# Fitting a minibinder to an aromatic, acidic site on a DUF1033 protein

How do you cover exposed aromatic rings when carboxylates lie all around them? Rings favor burial, while charges need water or a polar partner. That was the problem posed by this site on a DUF1033 domain-containing protein from Carnobacterium. All structures and binding effects here were predicted by computation, not measured in experiments.

Target sequence: MFQVIELQGEYEPWWFFDDWKEQISQIKTFEIFDEALIDYQKKFELLYNEFPSYQTKKQYLAAFWDDEQNEYCPECEDDIQLFHSVMLLKEYNVIE

Starting minibinder, 89 residues: NIEERREEAIQELEELREELQELRQFLKENGVYKRLELAEFLLDEVEDVLSIVENEDLDEEQIKIYKKDYKAYERIYEKIEEEAEKELQ

In silico complex, binder last:
């Protein structure tokens, strides 16, 4: 099973801290890789057109952001960078 | 003053680099290898940005971007440390 995952939060998707799933806004599951890849690419393109900055890791991990779009963090008493991310996983594991 | 902001960014990044080097050694000694990998990755990012800020002519907007990168790196550092502490308990 393949997962196309959308995330929003204070960390890029590739850190995989113990609580990383709390940033998930949407999961779509596919039995067929090619269908998952099409969905991932569509979401990538939407984010690419919306945000001026991005970074990728491995084949299917992407984070997008705008340096002027921040979220206030009361615990930090400061603004933090908000990341909008998409990734494609196999059995919830990074595809090499 | 752009030079003052540049020097602040350098100092902040240098301090974080030192903290990461200590964290890396601590994680290695205690066998916390998953977090060790994250600390090494973050250290590489910090060293890359530090090199840019030290060696390139940056305008005020670019310095603001790198100071923001520092704050993000500091939060990641704190998260790595927090998770390592939980694992060792």

At the start, the binder's second and third helices lay across target Y11, W14, W15 and F17, with salt bridges to target D18, D19, K57 and D78. Each variant was made from the best design up to that point, called the working design.

## 1. Binder positions 42 and 75

Versus the working design, the variant with L to Y at position 42 and R to S at position 75 was predicted to bind far more weakly. L42 had rested on target W15, and R75 on target I80. The variant could not be placed reliably on the target. Tyrosine may have crowded the tryptophan, or serine may have left a gap.

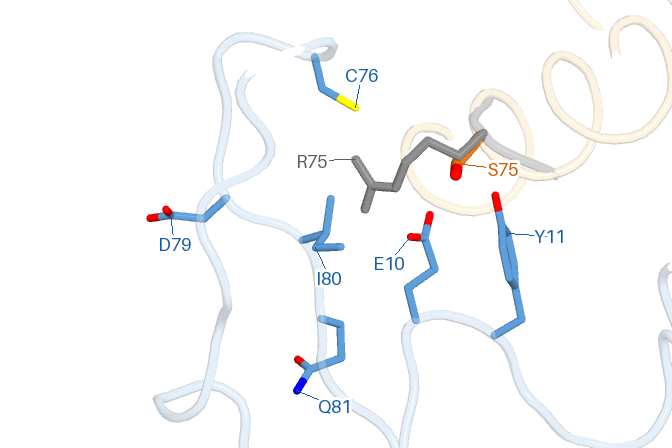
R to S at position 75, with the old side chain gray, the new one orange, and target residues including E10, Y11 and I80 blue. Dashes in these pictures mark polar contacts in a single prediction; the text counts only contacts that most of the models share.

## 2. Binder position 47

With E to I at position 47, the binder was expected to roughly match the working design. Neither side chain at this helix 2 position engaged the target steadily, and the edit was not kept.

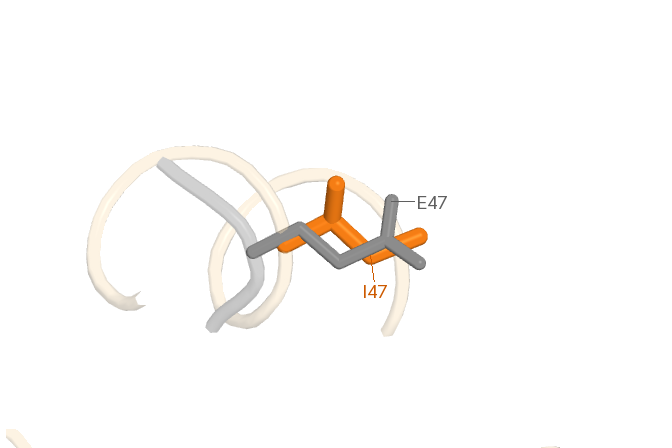
E to I at position 47, with no target residue near enough to draw.

## 3. Binder position 83

The predicted consequence of E to I at position 83 was greatly weakened binding. On helix 3, the glutamate had lain against target F17 and D18 and hydrogen-bonded to the D18 backbone, despite the nearby negative charges of target D18 and D19. Isoleucine kept only the F17 contact, and binder K79 left target Y11. The hydrogen bond and packing probably outweighed the repulsion.

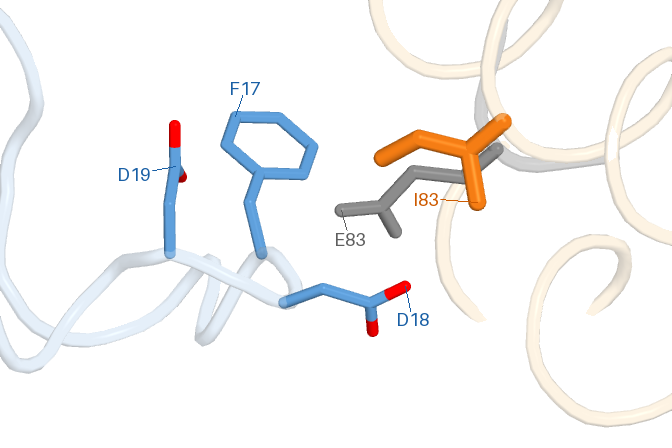
E to I at position 83, beside target F17, D18 and D19.

## 4. Binder position 42

Changing L to M at position 42 gave a large predicted affinity loss. Both side chains reached from helix 2 to target W15. Elsewhere, binder I76 gained contact with target F17, while binder K68 lost its packing against target Q81. These shifts hardly explained the size of the loss, though branched leucine may have fitted the ring better than flexible methionine.

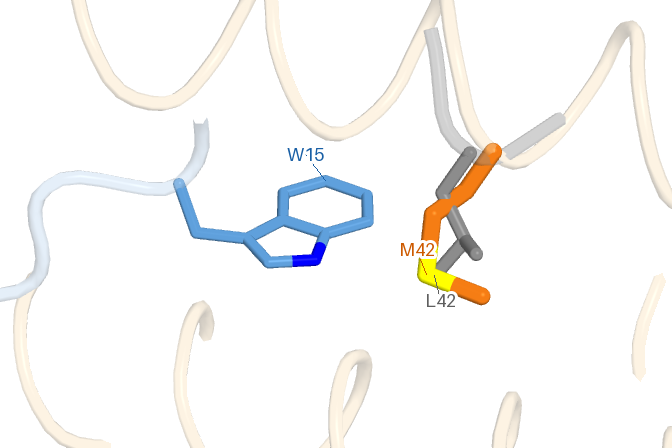
L to M at position 42, next to target W15.

## 5. Binder positions 68 and 71

Following K to L at position 68 and K to N at position 71, both on helix 3, modelled binding was impaired. K68 had hydrogen-bonded to target N70, Q81 and the D67 backbone, whereas leucine merely leaned on N70. N71 replaced a salt bridge to target D78 with packing and hydrogen bonding there, and also bonded to the target D79 backbone. Removing positive charges beside an acidic stretch plausibly hurt.

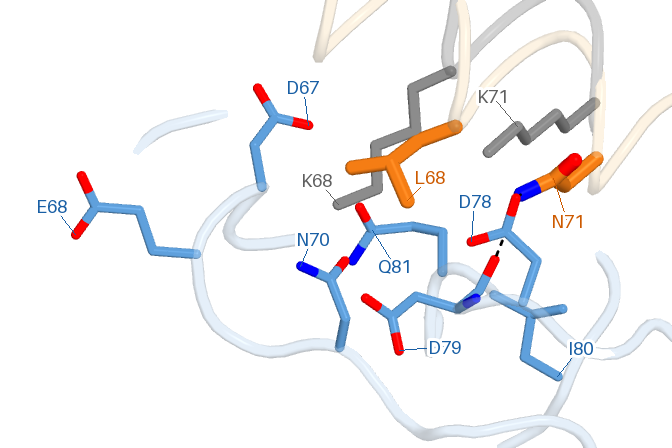
K to L at position 68 and K to N at position 71, near target D67, N70, D78 and Q81.

## 6. Binder position 72

Compared with the working design, the variant with A to H at position 72 was predicted to be much the stronger binder. Alanine had made no lasting contact from this spot on helix 3. Histidine hydrogen-bonded to target E12 and nestled against target E12 and F83, so its polar ring apparently suited both an acid and an aromatic neighbor. The edit was carried forward.

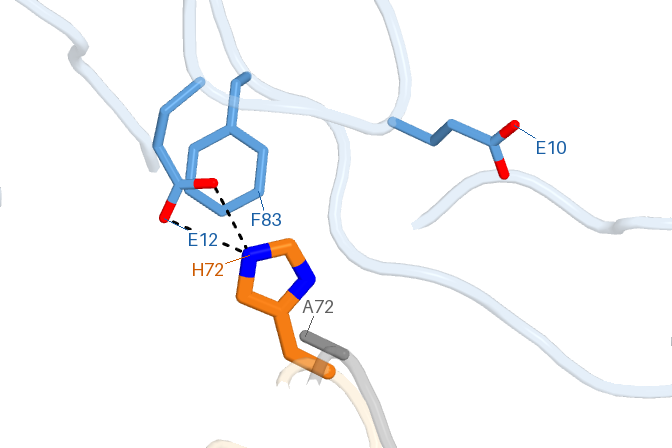
A to H at position 72, with target E10, E12 and F83.

## 7. Binder positions 38 and 76

With L to D at position 38 and I to V at position 76, the binder was predicted to outbind the working design, and both edits were kept. On helix 2, L38 had touched target F17, while D38 met target W15. On helix 3, valine retained isoleucine's contacts with target Y11 and W15.

Binder R35 traded its salt bridge with target D18 for packing against target F17 and hydrogen bonds to the backbone of target W15 and F16. Binder E45 lost its bridge to target K57. Smaller side chains may have let the aromatic patch settle better, but neither edit was tested alone.

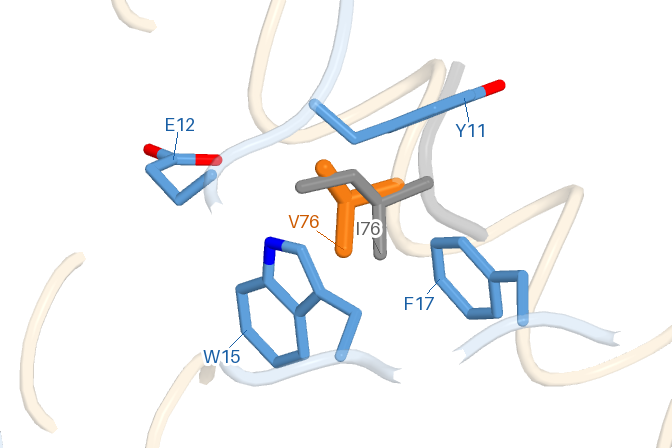
I to V at position 76, among target Y11, E12, W15 and F17.

## 8. Binder position 5

The computed consequence of R to E at position 5 was essentially preserved binding. This helix 1 position had no stable target contact with either charge, and the arginine stayed.

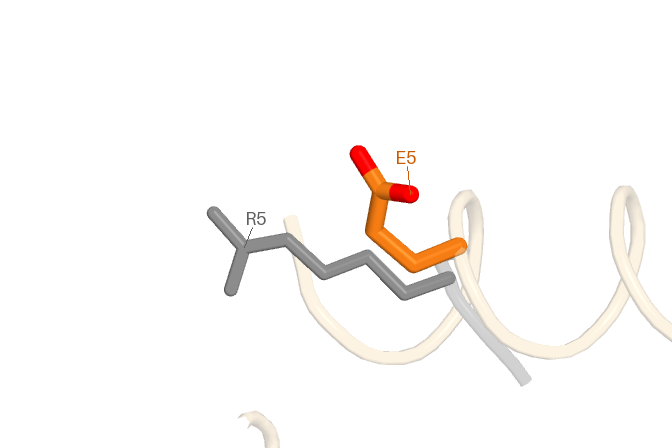
R to E at position 5, with no target residue in drawing range.

## 9. Binder positions 71 and 76

The variant with K to M at position 71 and V to A at position 76 lost predicted affinity. Methionine only grazed target D78, where lysine had formed a salt bridge. Alanine held target W15 but lost target Y11, which binder H72 now touched. The missing charge, the reduced nonpolar bulk or both could have been responsible.

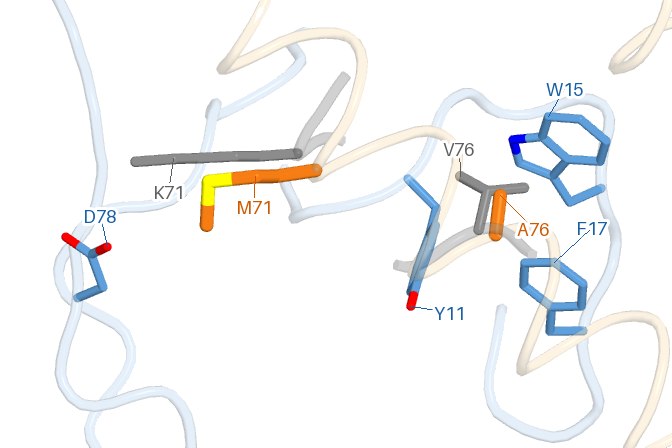
V to A at position 76 and K to M at position 71, with target Y11, W15, F17 and D78.

## 10. Binder positions 31 and 46

After G to K at position 31 and V to Q at position 46, the complex showed poorer predicted binding. Neither loop position 31 nor helix 2 position 46 held a target contact before or after, so the contacts offered no explanation.

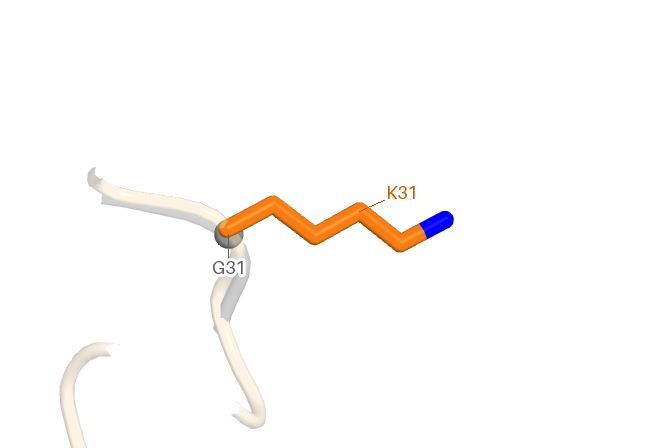
G to K at position 31, with no target residue close enough to show.

## 11. Binder positions 31 and 32

Against the working design, the variant with G to K at position 31 and V to L at position 32 was predicted to bind about equally well, and was not adopted. These loop residues, old and new, lacked steady target contacts. Tolerance of K31 here cast suspicion on Q46 in the previous variant, without proving it responsible.

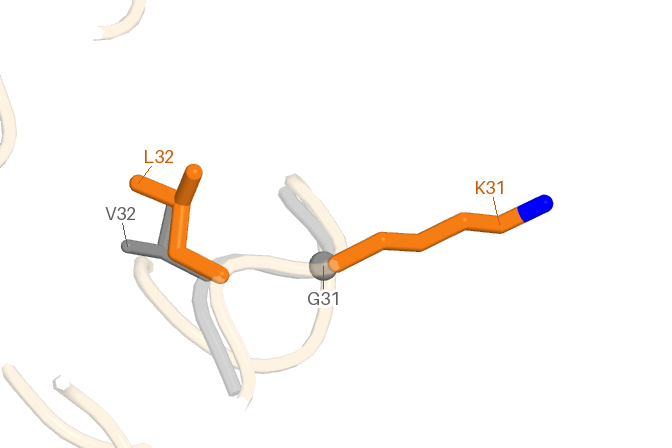
G to K at position 31 and V to L at position 32, with no target residue near enough to draw.

## 12. Binder positions 35 and 68

With R to F at position 35 and K to R at position 68, the binder was expected to underperform the working design. Phenylalanine lost R35's hold on target W15, F16 and F17. R68 lay against target N70 without lysine's hydrogen bonds, so keeping the charge did not keep the network. Binder H72 gained contact with target Y11. Either edit could have contributed to the decline.

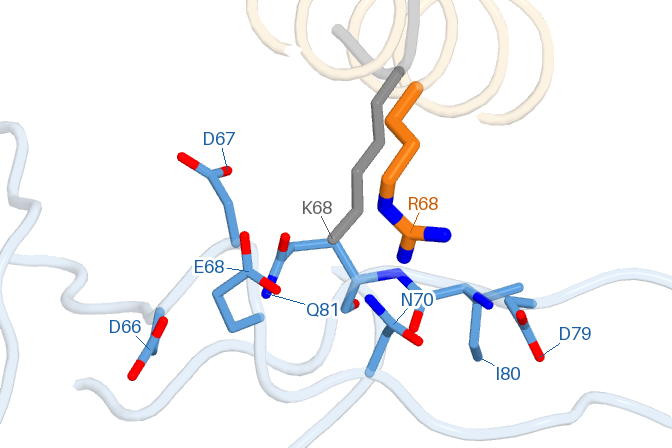
K to R at position 68, near target D67, N70 and Q81.

## 13. Binder positions 14 and 54

The modelled result of E to K at position 14 and E to S at position 54 was little change in binding, and neither was kept. These positions, on helices 1 and 2, had no persistent target partner before or after. Binder K79 lost contact with target Y11 at no evident cost.

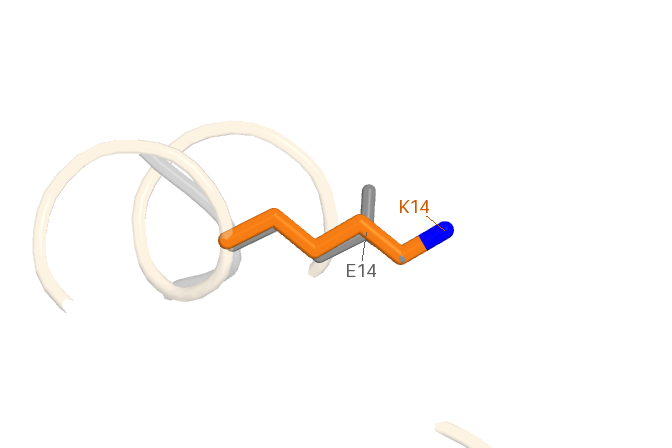
E to K at position 14, with no target residue in drawing range.

## 14. Binder positions 34 and 83

Combining K to Y at position 34 with E to L at position 83 lowered predicted affinity. On helix 2, K34 had brushed target W14 and W15, and tyrosine just as lightly brushed W15 and F16. L83 still touched target F17 and D18 but could not supply the backbone hydrogen bond.

Binder R35 also let go of target F16 and F17, and binder K79 lost its bridge to target D19. This fitted a preference for glutamate at 83, although Y34 may have played a part.

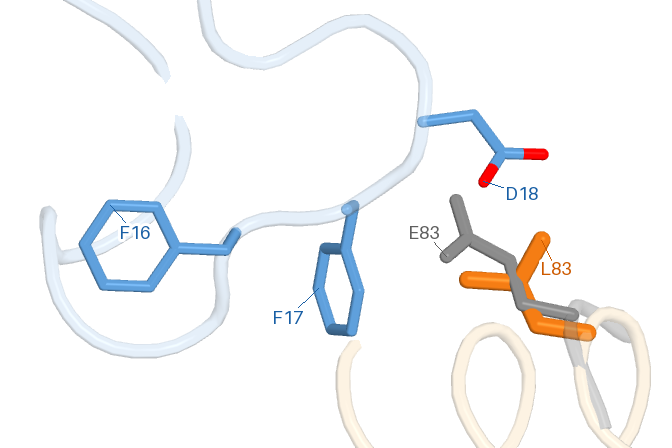
E to L at position 83, beside target F16, F17 and D18.

## 15. Binder position 80

Following I to L at position 80, computed binding was about unchanged. Both isomers reached target F17 from helix 3, and binder H72 added a contact with target Y11. The F17 ring seemed to accept either aliphatic shape. Isoleucine stayed.

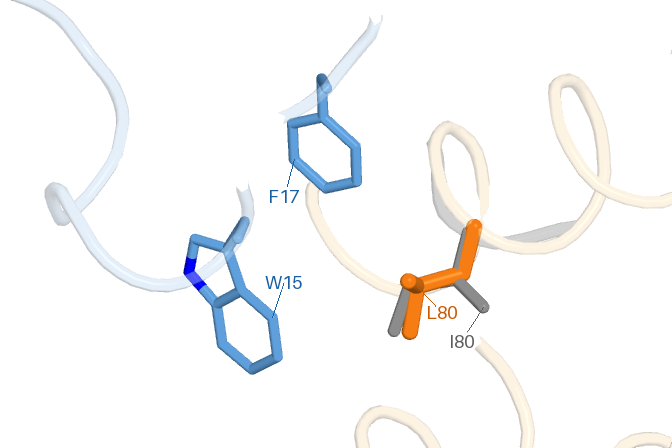
I to L at position 80, with target W15 and F17.

## 16. Binder position 61

Versus the working design, the variant with E to K at position 61 was predicted to be about as good a binder, and was not retained. Lysine formed a salt bridge from helix 3 to target E68, where glutamate had no steady partner. Such a pairing may have done little more than repay the cost of shedding water.

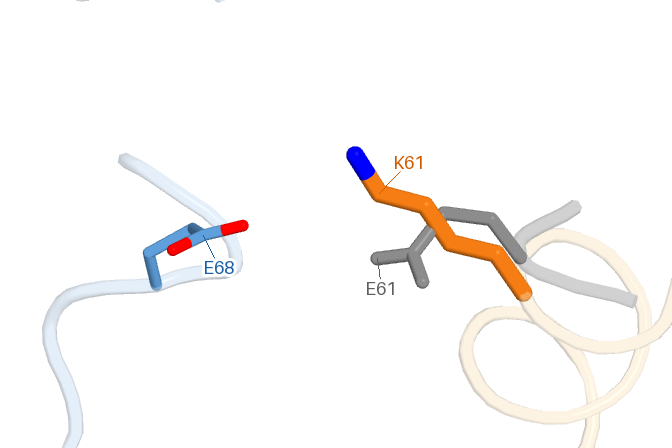
E to K at position 61, next to target E68.

## 17. Binder positions 76 and 83

With V to Y at position 76 and E to L at position 83, predicted binding fell far below that of the working design. No trustworthy arrangement of the complex emerged, leaving the new contacts unknown. Tyrosine may have been too large for valine's place against target Y11 and W15, while leucine could not replace E83's hydrogen bond to target D18.

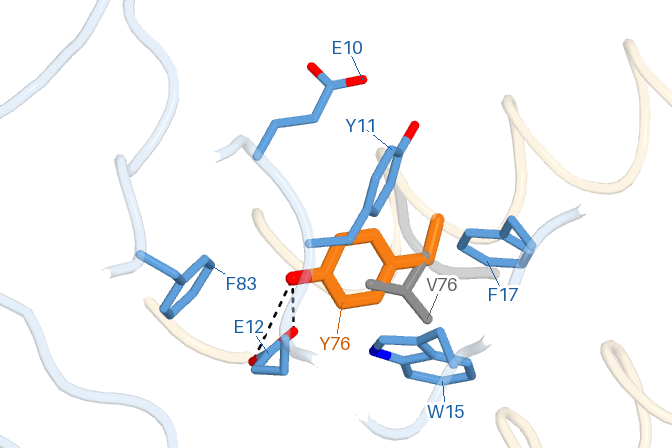
V to Y at position 76, among target Y11, E12, W15 and F17.

## 18. Binder position 35

The predicted consequence of R to F at position 35 alone was weakened binding. From helix 2, arginine had bonded to the backbone of target W15 and F16 and rested on target F17. Phenylalanine found no lasting contact despite the nearby rings, though binder E37 gained a salt bridge to target K57. Losing a long, positive side chain was a plausible cause.

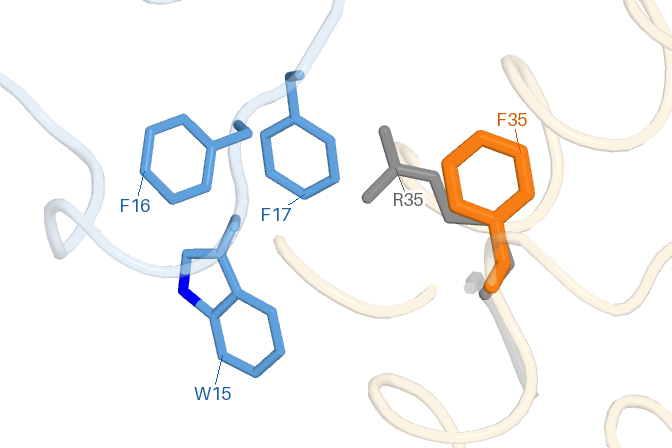
R to F at position 35, near target W15, F16 and F17.

## 19. Binder positions 35 and 71

The variant with R to K at position 35 and K to R at position 71 came out near parity in predicted affinity, and was not kept. K35 lost arginine's contacts with target W15, F16 and F17, and R71 only skimmed target D78 instead of bridging to it. Binder H72 gained contact with target Y11. The contacts did not explain the parity, but positive charge may have mattered more than exact pairing at these positions.

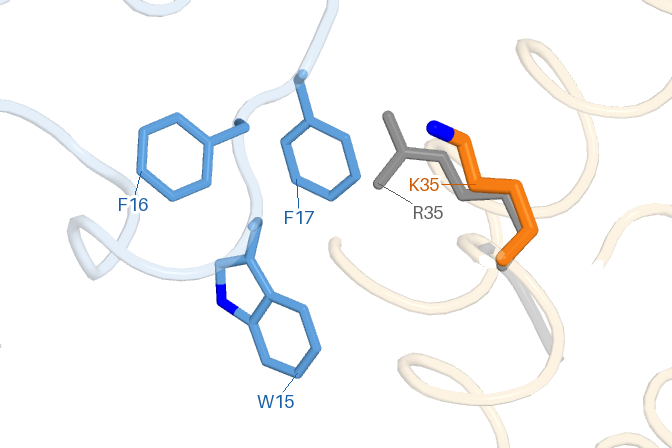
R to K at position 35, near target W15, F16 and F17.

## The final design and what this target wants

The best design overall was variant 7, carrying A to H at position 72, L to D at position 38 and I to V at position 76. It was predicted to bind far better than the start, with a confidently modelled interface.

Final sequence: NIEERREEAIQELEELREELQELRQFLKENGVYKRLEDAEFLLDEVEDVLSIVENEDLDEEQIKIYKKDYKHYERVYEKIEEEAEKELQ

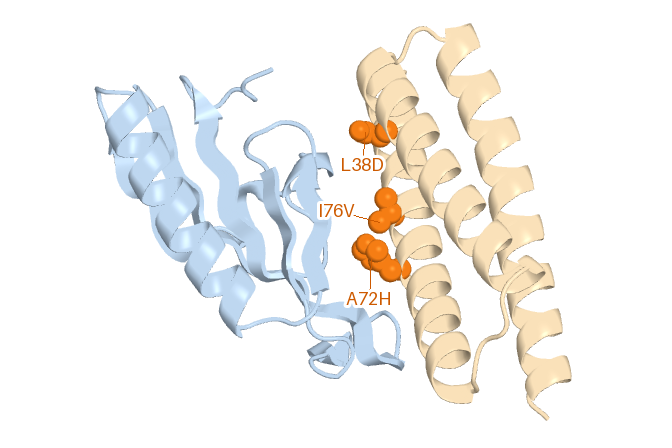
The whole final complex, with the target pale blue, the binder pale orange and side chains that differ from the start as orange spheres.

The predictions favored a closely fitted nonpolar center: binder F41, L42, V76 and I80 over target Y11, W14, W15 and F17. Leucine was preferred at 42, either isoleucine or leucine served at 80, and valine at 76 was favored together with aspartate at 38. F41 and K79 sat in the interface but were never edited.

Around that center, the predictions favored polar binder residues. Histidine at 72, facing target E12 and F83, gave the clearest gain. Glutamate at 83 was preferred despite its acidic neighbors, probably for its hydrogen bond to the target backbone. Positive side chains at 35 and 71 and a hydrogen-bonding lysine at 68 also looked useful, although the evidence for 68 and 71 came only from paired edits.

The binder changes most clearly disfavored were methionine at 42, isoleucine at 83 and phenylalanine at 35. Paired edits also cautioned against tyrosine at 42 or 76, alanine at 76 and leucine at 83. Charge swaps away from the center offered no predicted benefit, even when one added a salt bridge.